Biochemist: What surface does this nanobody cover on its target, a bacterial DUF86 domain-containing protein?

The target sequence is: MILLTKLDSLQRCLARIVSKIPPGVEMLQRDLDLQDIIALNLERAVQVCVDIAAHVVAEFNTPAPATMAEGFDRLQELGVIAEETALRMKNAVGFRNISVHEYQKIDWLIVYRIITEHLDDFKDFARQVLDWSNDGDRNA

The starting nanobody is: EVQLVESGGGLVQTGDSLRLSCAASGSTSGIRRMAWFRQAPGKQRELVARVNRNGRAYYADFAKVRFTISRDTAKQTVYLQMSSLRPEDTAVYYCAVYRRKSPYWGQGTQVTVSS

Structure prediction before any mutation:
């Protein structure tokens, strides 16, 4: 239940980004409203994925992840997500940290590449976690 | 309190097939998922495939075409059928089972694929 709510939130963030992708990076570089909408939803998408990772790790008798990136490493070690997915999600954390702390330094060419070429990374993560959640059988 | 015994590894040639087995014993009630991981020398252990009680499976991308995971719930045994083996598949293969909140790991079985 809580996991499905988080997955739904992620899908809404991704849908909002997709609906706002401009025809070219030049429009993104010029349009402050597009910048704000896309950066906010991309940041939220990353944060929701970090929250999902922490939620799933909490099902195990292990210490809570100390960093956002560690959550994805834990999921990889536990076999919830593939190694490449963990790497891609850690890269997304790196971007989120720039967008939160150094907004003036955001490279909108990189953002445009993320939103046009790498949103599938979030979908791949979600699919793997959903498959994990549906792996439980009822125990007697 | 769960014991895992892997078998079926060995030395084979490129293009060969192998079937790995892992039998779980001891306190096996409540095993939800079973999995195979592999670890090549100098690399991090990585998921190959996992399977639930219903037989629904998830595969890492490198395994989707060439490998098949299955389980026999009555015997609490998980299998990995590997075909079209390549030298890159050389690794120690580990069985894992997920019972309650703890994964349990086997000691591993070596698979070596010669060119």
């Amino acid at each position: 239940m809580i996991l499905l709510t988080k997955l739904d939130s992620l899908q809404r963030c991704l849908a909002r980004i997709v609906s706002k992708i401009p025809p070219g990076v030049e429009m993104l570089q010029r349009d402050l409203d597009l910048q704000d909408i896309i950066a906010l939803n991309l940041e939220r998408a990353v944060q929701v994925c970090v929250d999902i990772a922490a939620h799933v790790v909490a099902e195990f008798n292990t210490p809570a992840p100390a960093t956002m990136a560690e959550g994805f490493d834990r999921l990889q070690e536990l076999g919830v997500i593939a190694e490449e997915t963990a790497l891609r999600m850690k890269n997304a954390v790196g971007f989120r940290n720039i967008s939160v702390h150094e907004y003036q330094k955001i490279d909108w060419l990189i953002v445009y590449r993320i939103i046009t070429e790498h949103l599938d990374d979030f979908k791949d993560f979600a699919r793997q976690v959903l498959d994990w959640s549906n792996d439980g059988d009822r125990n007697a | 309190e769960v014991q895992l015994v892997e078998s079926g590894g060995g030395l084979v040639q490129t293009g060969d097939s192998l079937r790995l087995s892992c039998a779980a014993s001891g306190s096996t009630s409540g095993i939800r998922r079973m999995a195979w991981f592999r670890q090549a020398p100098g690399k991090q252990r990585e998921l190959v495939a996992r399977v639930n009680r219903n037989g629904r499976a998830y595969y890492a991308d490198f395994a989707k075409v060439r490998f098949t995971i299955s389980r026999d719930t009555a015997k609490q045994t998980v299998y990995l059928q590997m075909s079209s083996l390549r030298p890159e598949d050389t690794a120690v293969y580990y069985c894992a089972v997920y019972r309650r909140k703890s994964p349990y790991w086997g000691q591993g079985t070596q698979v070596t694929v010669s060119s």

Structural biologist: A mostly helical patch comprising target Glu59 to Asn61, Gln76 to Glu83, and Gln128 to Asp135. All structures and effects on binding here are computed predictions, not measurements. Numbering is sequential along each chain, with no antibody scheme.

Biochemist: Each step modifies the best design so far, the template. What about the nanobody's arginine 33 to valine, with arginine 56 to glutamine?

Structural biologist: The pair ranks far worse. Arg33, in CDR1, hydrogen-bonds to the backbone of target Trp132, lies against that residue and forms a salt bridge with target Asp135. Arg56, in CDR2, pairs with target Asp131. With both charges gone, no reliable binding mode emerges, and this step cannot apportion the blame.

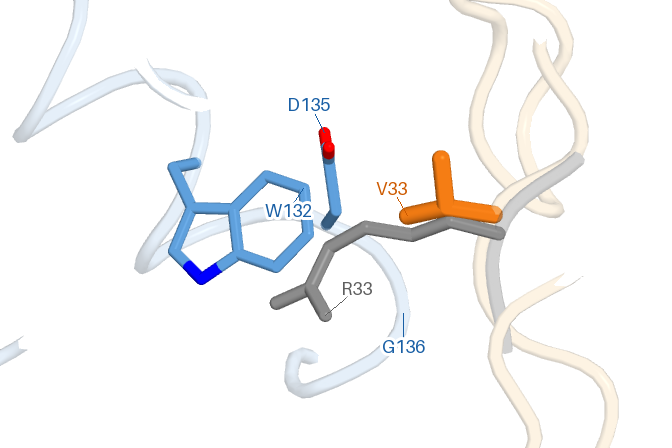
Arginine 33 to valine near target Trp132 and Asp135, with the old side chain gray, the new one orange and target residues blue. These views use one predicted model apiece and draw its polar contacts as dashes; a bond that most other predictions lack is treated as absent in the text.

Biochemist: And arginine 56 to serine alone?

Structural biologist: Predicted affinity is essentially unchanged, so the template stays. Serine hardly reaches target Asp131, suggesting that this salt bridge is dispensable.

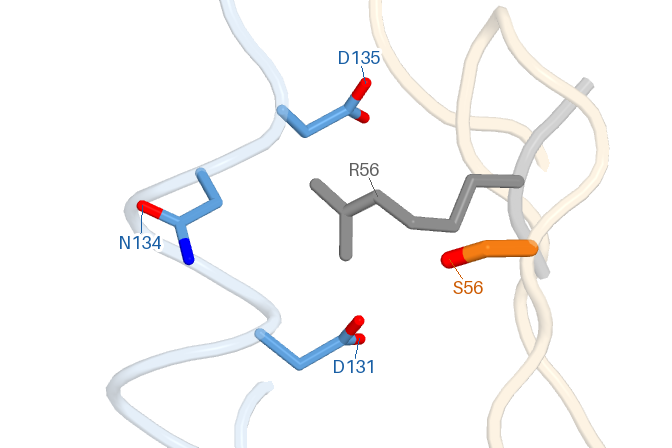
Arginine 56 to serine near target Asp131 and Asp135.

Biochemist: What does arginine 50 to lysine do in CDR2?

Structural biologist: It is predicted to bind much more weakly. Arg50 rests on target Trp132 and hydrogen-bonds to the backbone of target Gly79, Val80 and Gln128. Lysine keeps the charge, yet the complex becomes uncertain. The broad guanidinium group, with its several donors, probably matters.

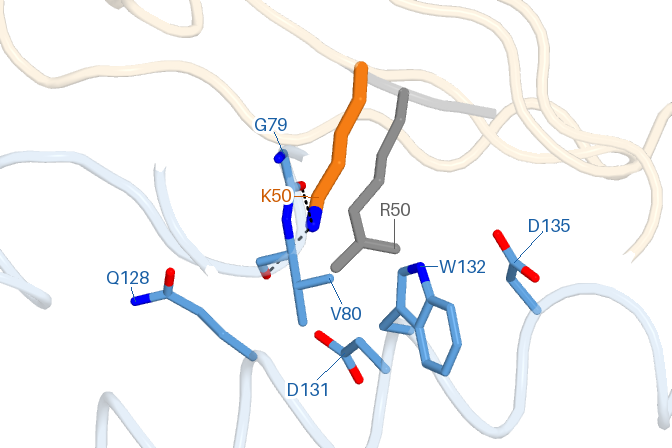
Arginine 50 to lysine near target Gly79, Val80, Gln128 and Trp132.

Biochemist: How about arginine 33 to valine by itself?

Structural biologist: That ranks worse, with no dependable placement of the nanobody. Valine's short, nonpolar side chain can supply neither the hydrogen bond to target Trp132 nor the salt bridge to Asp135.

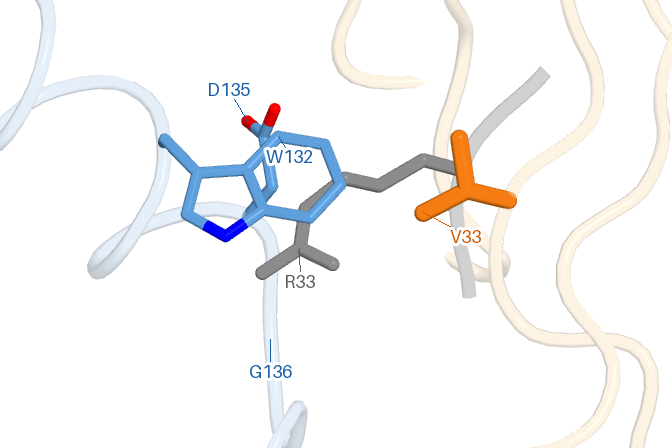
Arginine 33 to valine near target Trp132 and Asp135.

Biochemist: In CDR3, lysine 101 to tyrosine?

Structural biologist: Predicted affinity decreases sharply. Lys101 lies along target Glu59, Phe60 and Asn61, where a flexible, positive chain may suit the nearby acid better than a ring. The variant has no trustworthy pose, so that remains an inference.

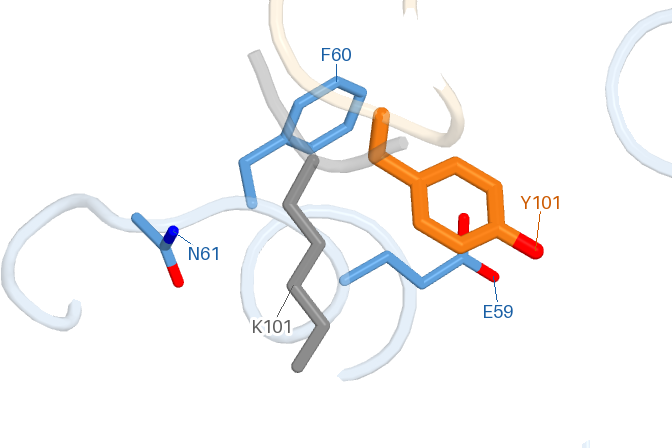
Lysine 101 to tyrosine, overlaid on the earlier pose, near target Glu59, Phe60 and Asn61.

Biochemist: Back in CDR2, tyrosine 58 to phenylalanine?

Structural biologist: This is predicted to bind better and becomes the template. Removing the hydroxyl costs a hydrogen bond to target Gln128, but the ring stays against that residue and also meets target Ala82. The extra nonpolar contact may compensate in this arrangement.

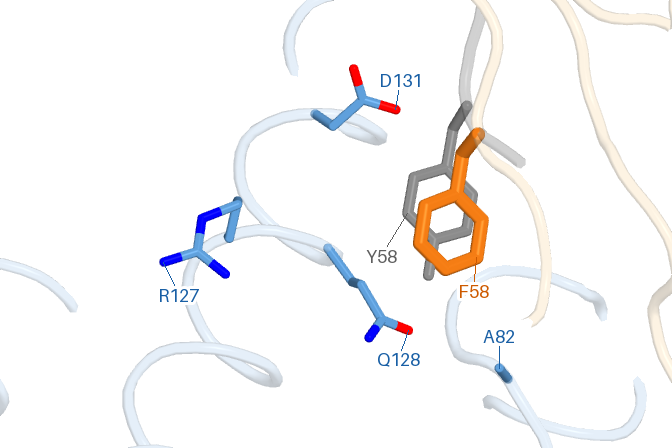
Tyrosine 58 to phenylalanine near target Ala82 and Gln128.

Biochemist: What happens with lysine 101 to histidine?

Structural biologist: It is far inferior by the score. Lysine's fit against target Glu59 and Phe60 gives way to an unresolved interface. Histidine is shorter, stiffer and mostly neutral, so it probably lacks the reach or the charge.

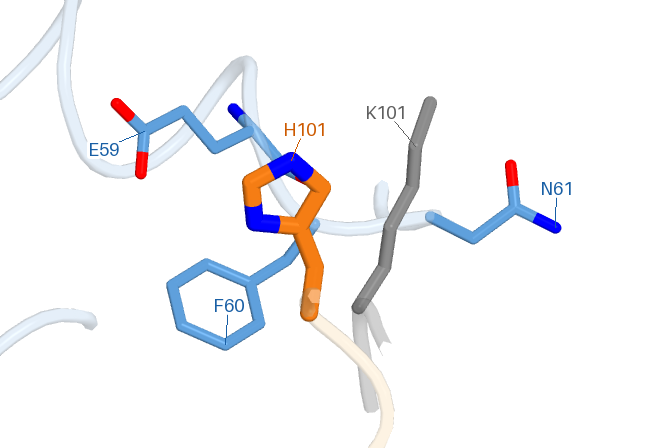
Lysine 101 to histidine, overlaid on the earlier pose, near target Glu59 and Phe60.

Biochemist: And arginine 33 to isoleucine?

Structural biologist: The design ranks much worse. Isoleucine still touches target Trp132 but cannot hydrogen-bond to its backbone. The nanobody's Arg32 takes up that bond, while its framework Gln44 loses one to target Gln76. Nonpolar contact at 33 seems insufficient, even with a neighbor's help.

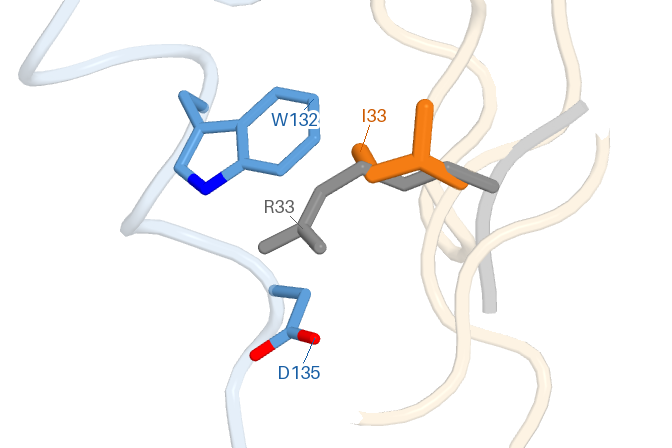
Arginine 33 to isoleucine near target Trp132 and Asp135.

Biochemist: What of arginine 53 to tyrosine, in CDR2?

Structural biologist: Predicted affinity decreases. In this template, Arg53 forms salt bridges with target Asp135 and Asp137, whereas tyrosine leans on target Asn139. A neutral ring may be a poorer match for this acidic end of the chain.

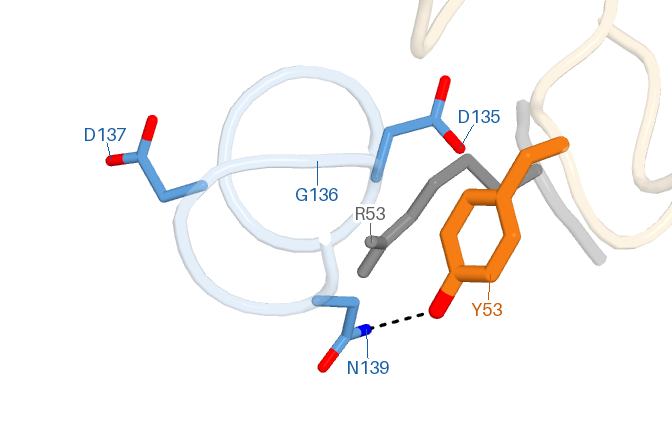
Arginine 53 to tyrosine near target Asp135, Asp137 and Asn139.

Biochemist: How does lysine 101 to tyrosine fare with Phe58 present?

Structural biologist: Again it is predicted to bind far worse. No convincing complex replaces the one with lysine against target Glu59 and Phe60, so the aversion to this ring holds in both backgrounds.

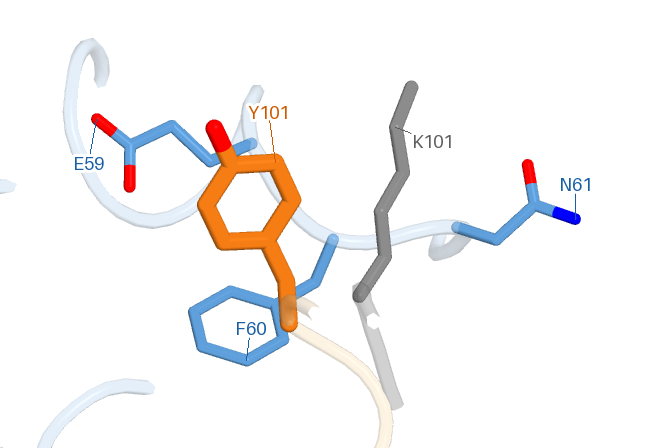
Lysine 101 to tyrosine, overlaid on the earlier pose, near target Glu59 and Phe60.

Biochemist: Also in CDR3, tyrosine 98 to threonine?

Structural biologist: That is inferior by the score. Tyr98 packs against target Trp132 and hydrogen-bonds to the backbone of target Leu78. Threonine is too short for either and only grazes target Phe60, although the nanobody's Lys101 gains a main-chain hydrogen bond with target Asn61.

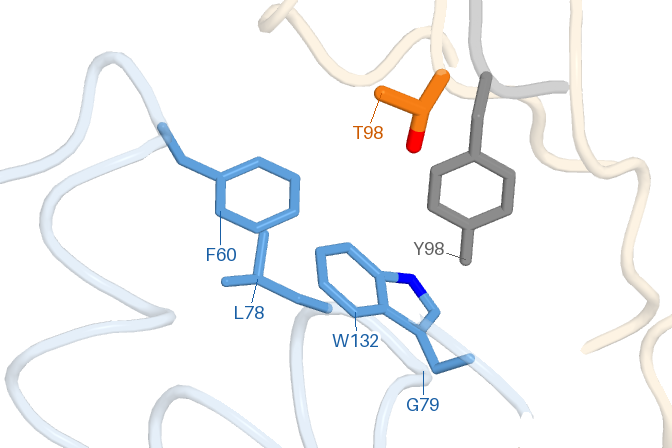
Tyrosine 98 to threonine near target Phe60, Leu78 and Trp132.

Biochemist: And tyrosine 98 to phenylalanine?

Structural biologist: It is predicted to bind far more weakly. The ring remains against target Trp132, but the bond to Leu78 disappears, as does the one from nanobody Gln44 to target Gln76. Both replacements at 98 point to a well-placed hydroxyl being important. The contacts do not clearly explain why keeping the ring costs more.

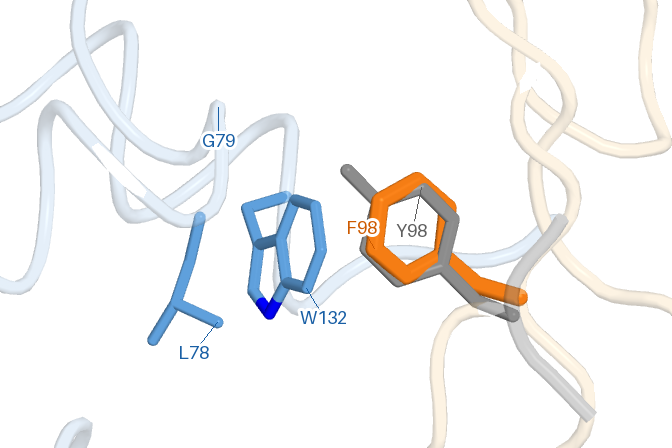
Tyrosine 98 to phenylalanine near target Leu78 and Trp132.

Biochemist: What about arginine 50 to asparagine?

Structural biologist: Predicted affinity decreases steeply, and the docking becomes unreliable. Here Arg50 has a salt bridge to target Asp131 besides its backbone bonds and Trp132 contact. Asparagine can donate hydrogen bonds, but is uncharged and probably too short to span those partners.

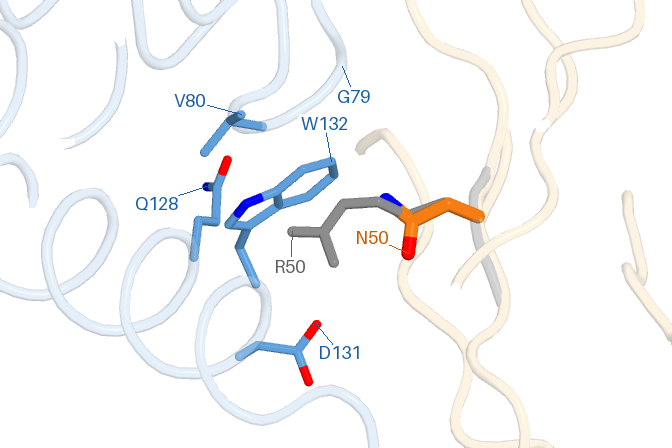
Arginine 50 to asparagine, overlaid on the earlier pose, near target Gly79, Asp131 and Trp132.

Biochemist: Take arginine 53 to lysine together with proline 103 to isoleucine, in CDR3.

Structural biologist: The combination is predicted to bind more tightly and is the new template. Lys53 keeps no lasting target contact, giving up the bridges to Asp135 and Asp137, and Ile103 only brushes target Leu78, which proline packed against.

Elsewhere, the nanobody's Arg50 gains a salt bridge and its Asn52 a hydrogen bond to target Asp135, while its Arg32 loses a bridge there. Arg50 also releases the Gln128 backbone, and Phe58 trades target Ala82 for Asp131. This rearrangement may explain the gain, but neither replacement can be credited alone.

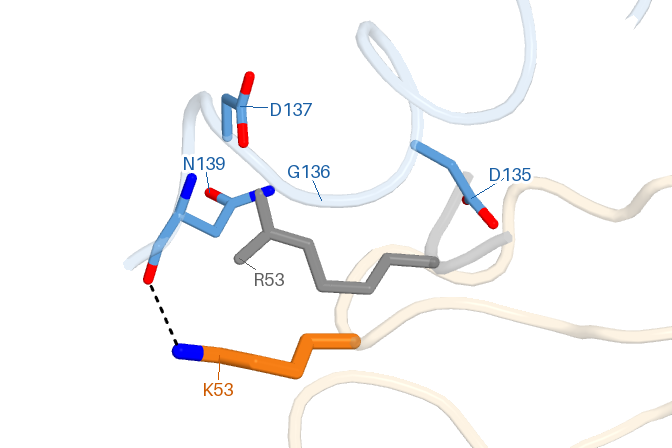
Arginine 53 to lysine near target Asp135, Asp137 and Asn139.

Biochemist: What does phenylalanine 58 to tyrosine do now?

Structural biologist: It ranks better and is carried forward as the template. Phenylalanine touched target Gln128 and Asp131; tyrosine keeps only Asp131. The Asn52 hydrogen bond just gained and Arg56's salt bridge are lost, so the contacts do not account for the improvement. Since the opposite replacement helped earlier, the preference apparently depends on the surrounding residues.

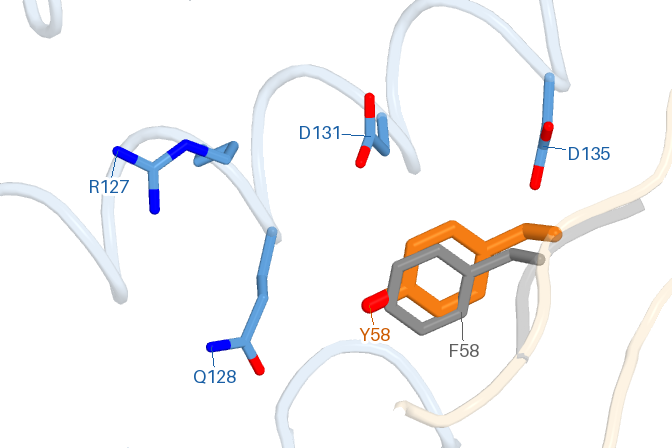
Phenylalanine 58 to tyrosine near target Gln128 and Asp131.

Biochemist: And serine 102 to alanine, in CDR3?

Structural biologist: It ranks about level, and the template keeps serine. Either residue merely skims target Phe60, so the hydroxyl appears to add little.

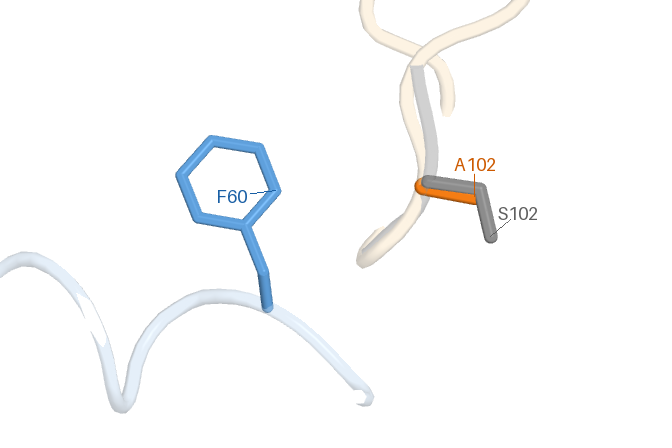
Serine 102 to alanine near target Phe60.

Biochemist: What about arginine 33 to leucine with arginine 50 to isoleucine?

Structural biologist: Together they are predicted to bind much worse. Both arginines lie against target Trp132 and Asp135 and hydrogen-bond to the target backbone, and Arg50 pairs with Asp135's charge. Hydrocarbon side chains offer none of that polar chemistry, and no credible pose remains. Their separate effects are unknown.

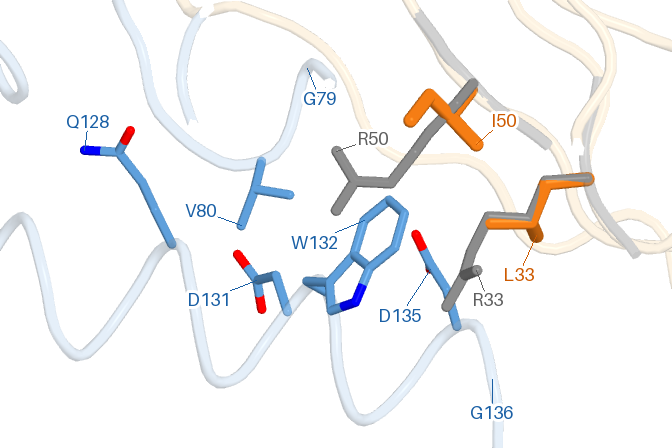
Arginine 33 to leucine and arginine 50 to isoleucine, overlaid on the earlier pose, near target Gly79, Trp132 and Asp135.

Biochemist: And arginine 50 to lysine with tyrosine 58 to lysine?

Structural biologist: That ranks far worse. Lys58 stays against target Asp131 and adds a salt bridge, but Lys50 scarcely contacts target Gly79 or Trp132, losing arginine's backbone bond and Asp135 bridge. Lysine at 50 was costly alone, making it the likelier cause, though Lys58 may contribute.

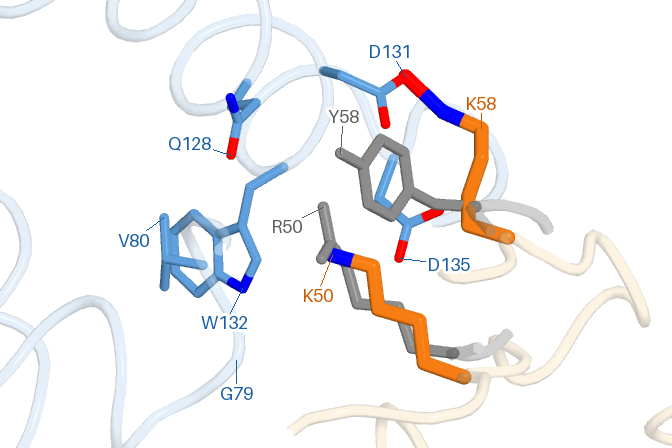
Arginine 50 to lysine and tyrosine 58 to lysine near target Gly79, Asp131, Trp132 and Asp135.

Biochemist: Which design is best overall?

Structural biologist: The one carrying arginine 53 to lysine and proline 103 to isoleucine, with position 58 back at tyrosine. It ranks far better than the start, and its interface is predicted with confidence.

Its sequence is: EVQLVESGGGLVQTGDSLRLSCAASGSTSGIRRMAWFRQAPGKQRELVARVNKNGRAYYADFAKVRFTISRDTAKQTVYLQMSSLRPEDTAVYYCAVYRRKSIYWGQGTQVTVSS

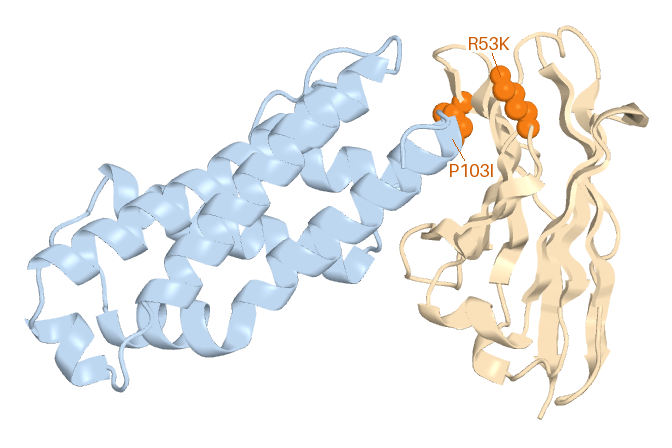
The final complex, with the target pale blue, the nanobody pale orange and side chains differing from the start as orange spheres.

Biochemist: So what does this target want from a binder?

Structural biologist: The predictions favor side chains that lie against target Trp132 while hydrogen-bonding to nearby backbone. On the nanobody, these are arginine at 33, bonding to Trp132 itself; arginine at 50, bonding to Gly79 and pairing with Asp135; and tyrosine at 98, bonding to Leu78. They also favor lysine at 101, along target Glu59 to Asn61. In support, the nanobody's framework Phe37 and Leu47 cover target Gly79, and its Asn52 meets Asp135.

Position 58 takes either phenylalanine or tyrosine depending on context, 56 tolerates serine, and 102 tolerates alanine. Lys53 and Ile103 are supported only as a pair. The predictions argue against aliphatic residues at 33, lysine or asparagine at 50, removing Tyr98's hydroxyl, rings at 101 and tyrosine at 53. Keeping just the charge or just the ring of a central residue appears not to be enough.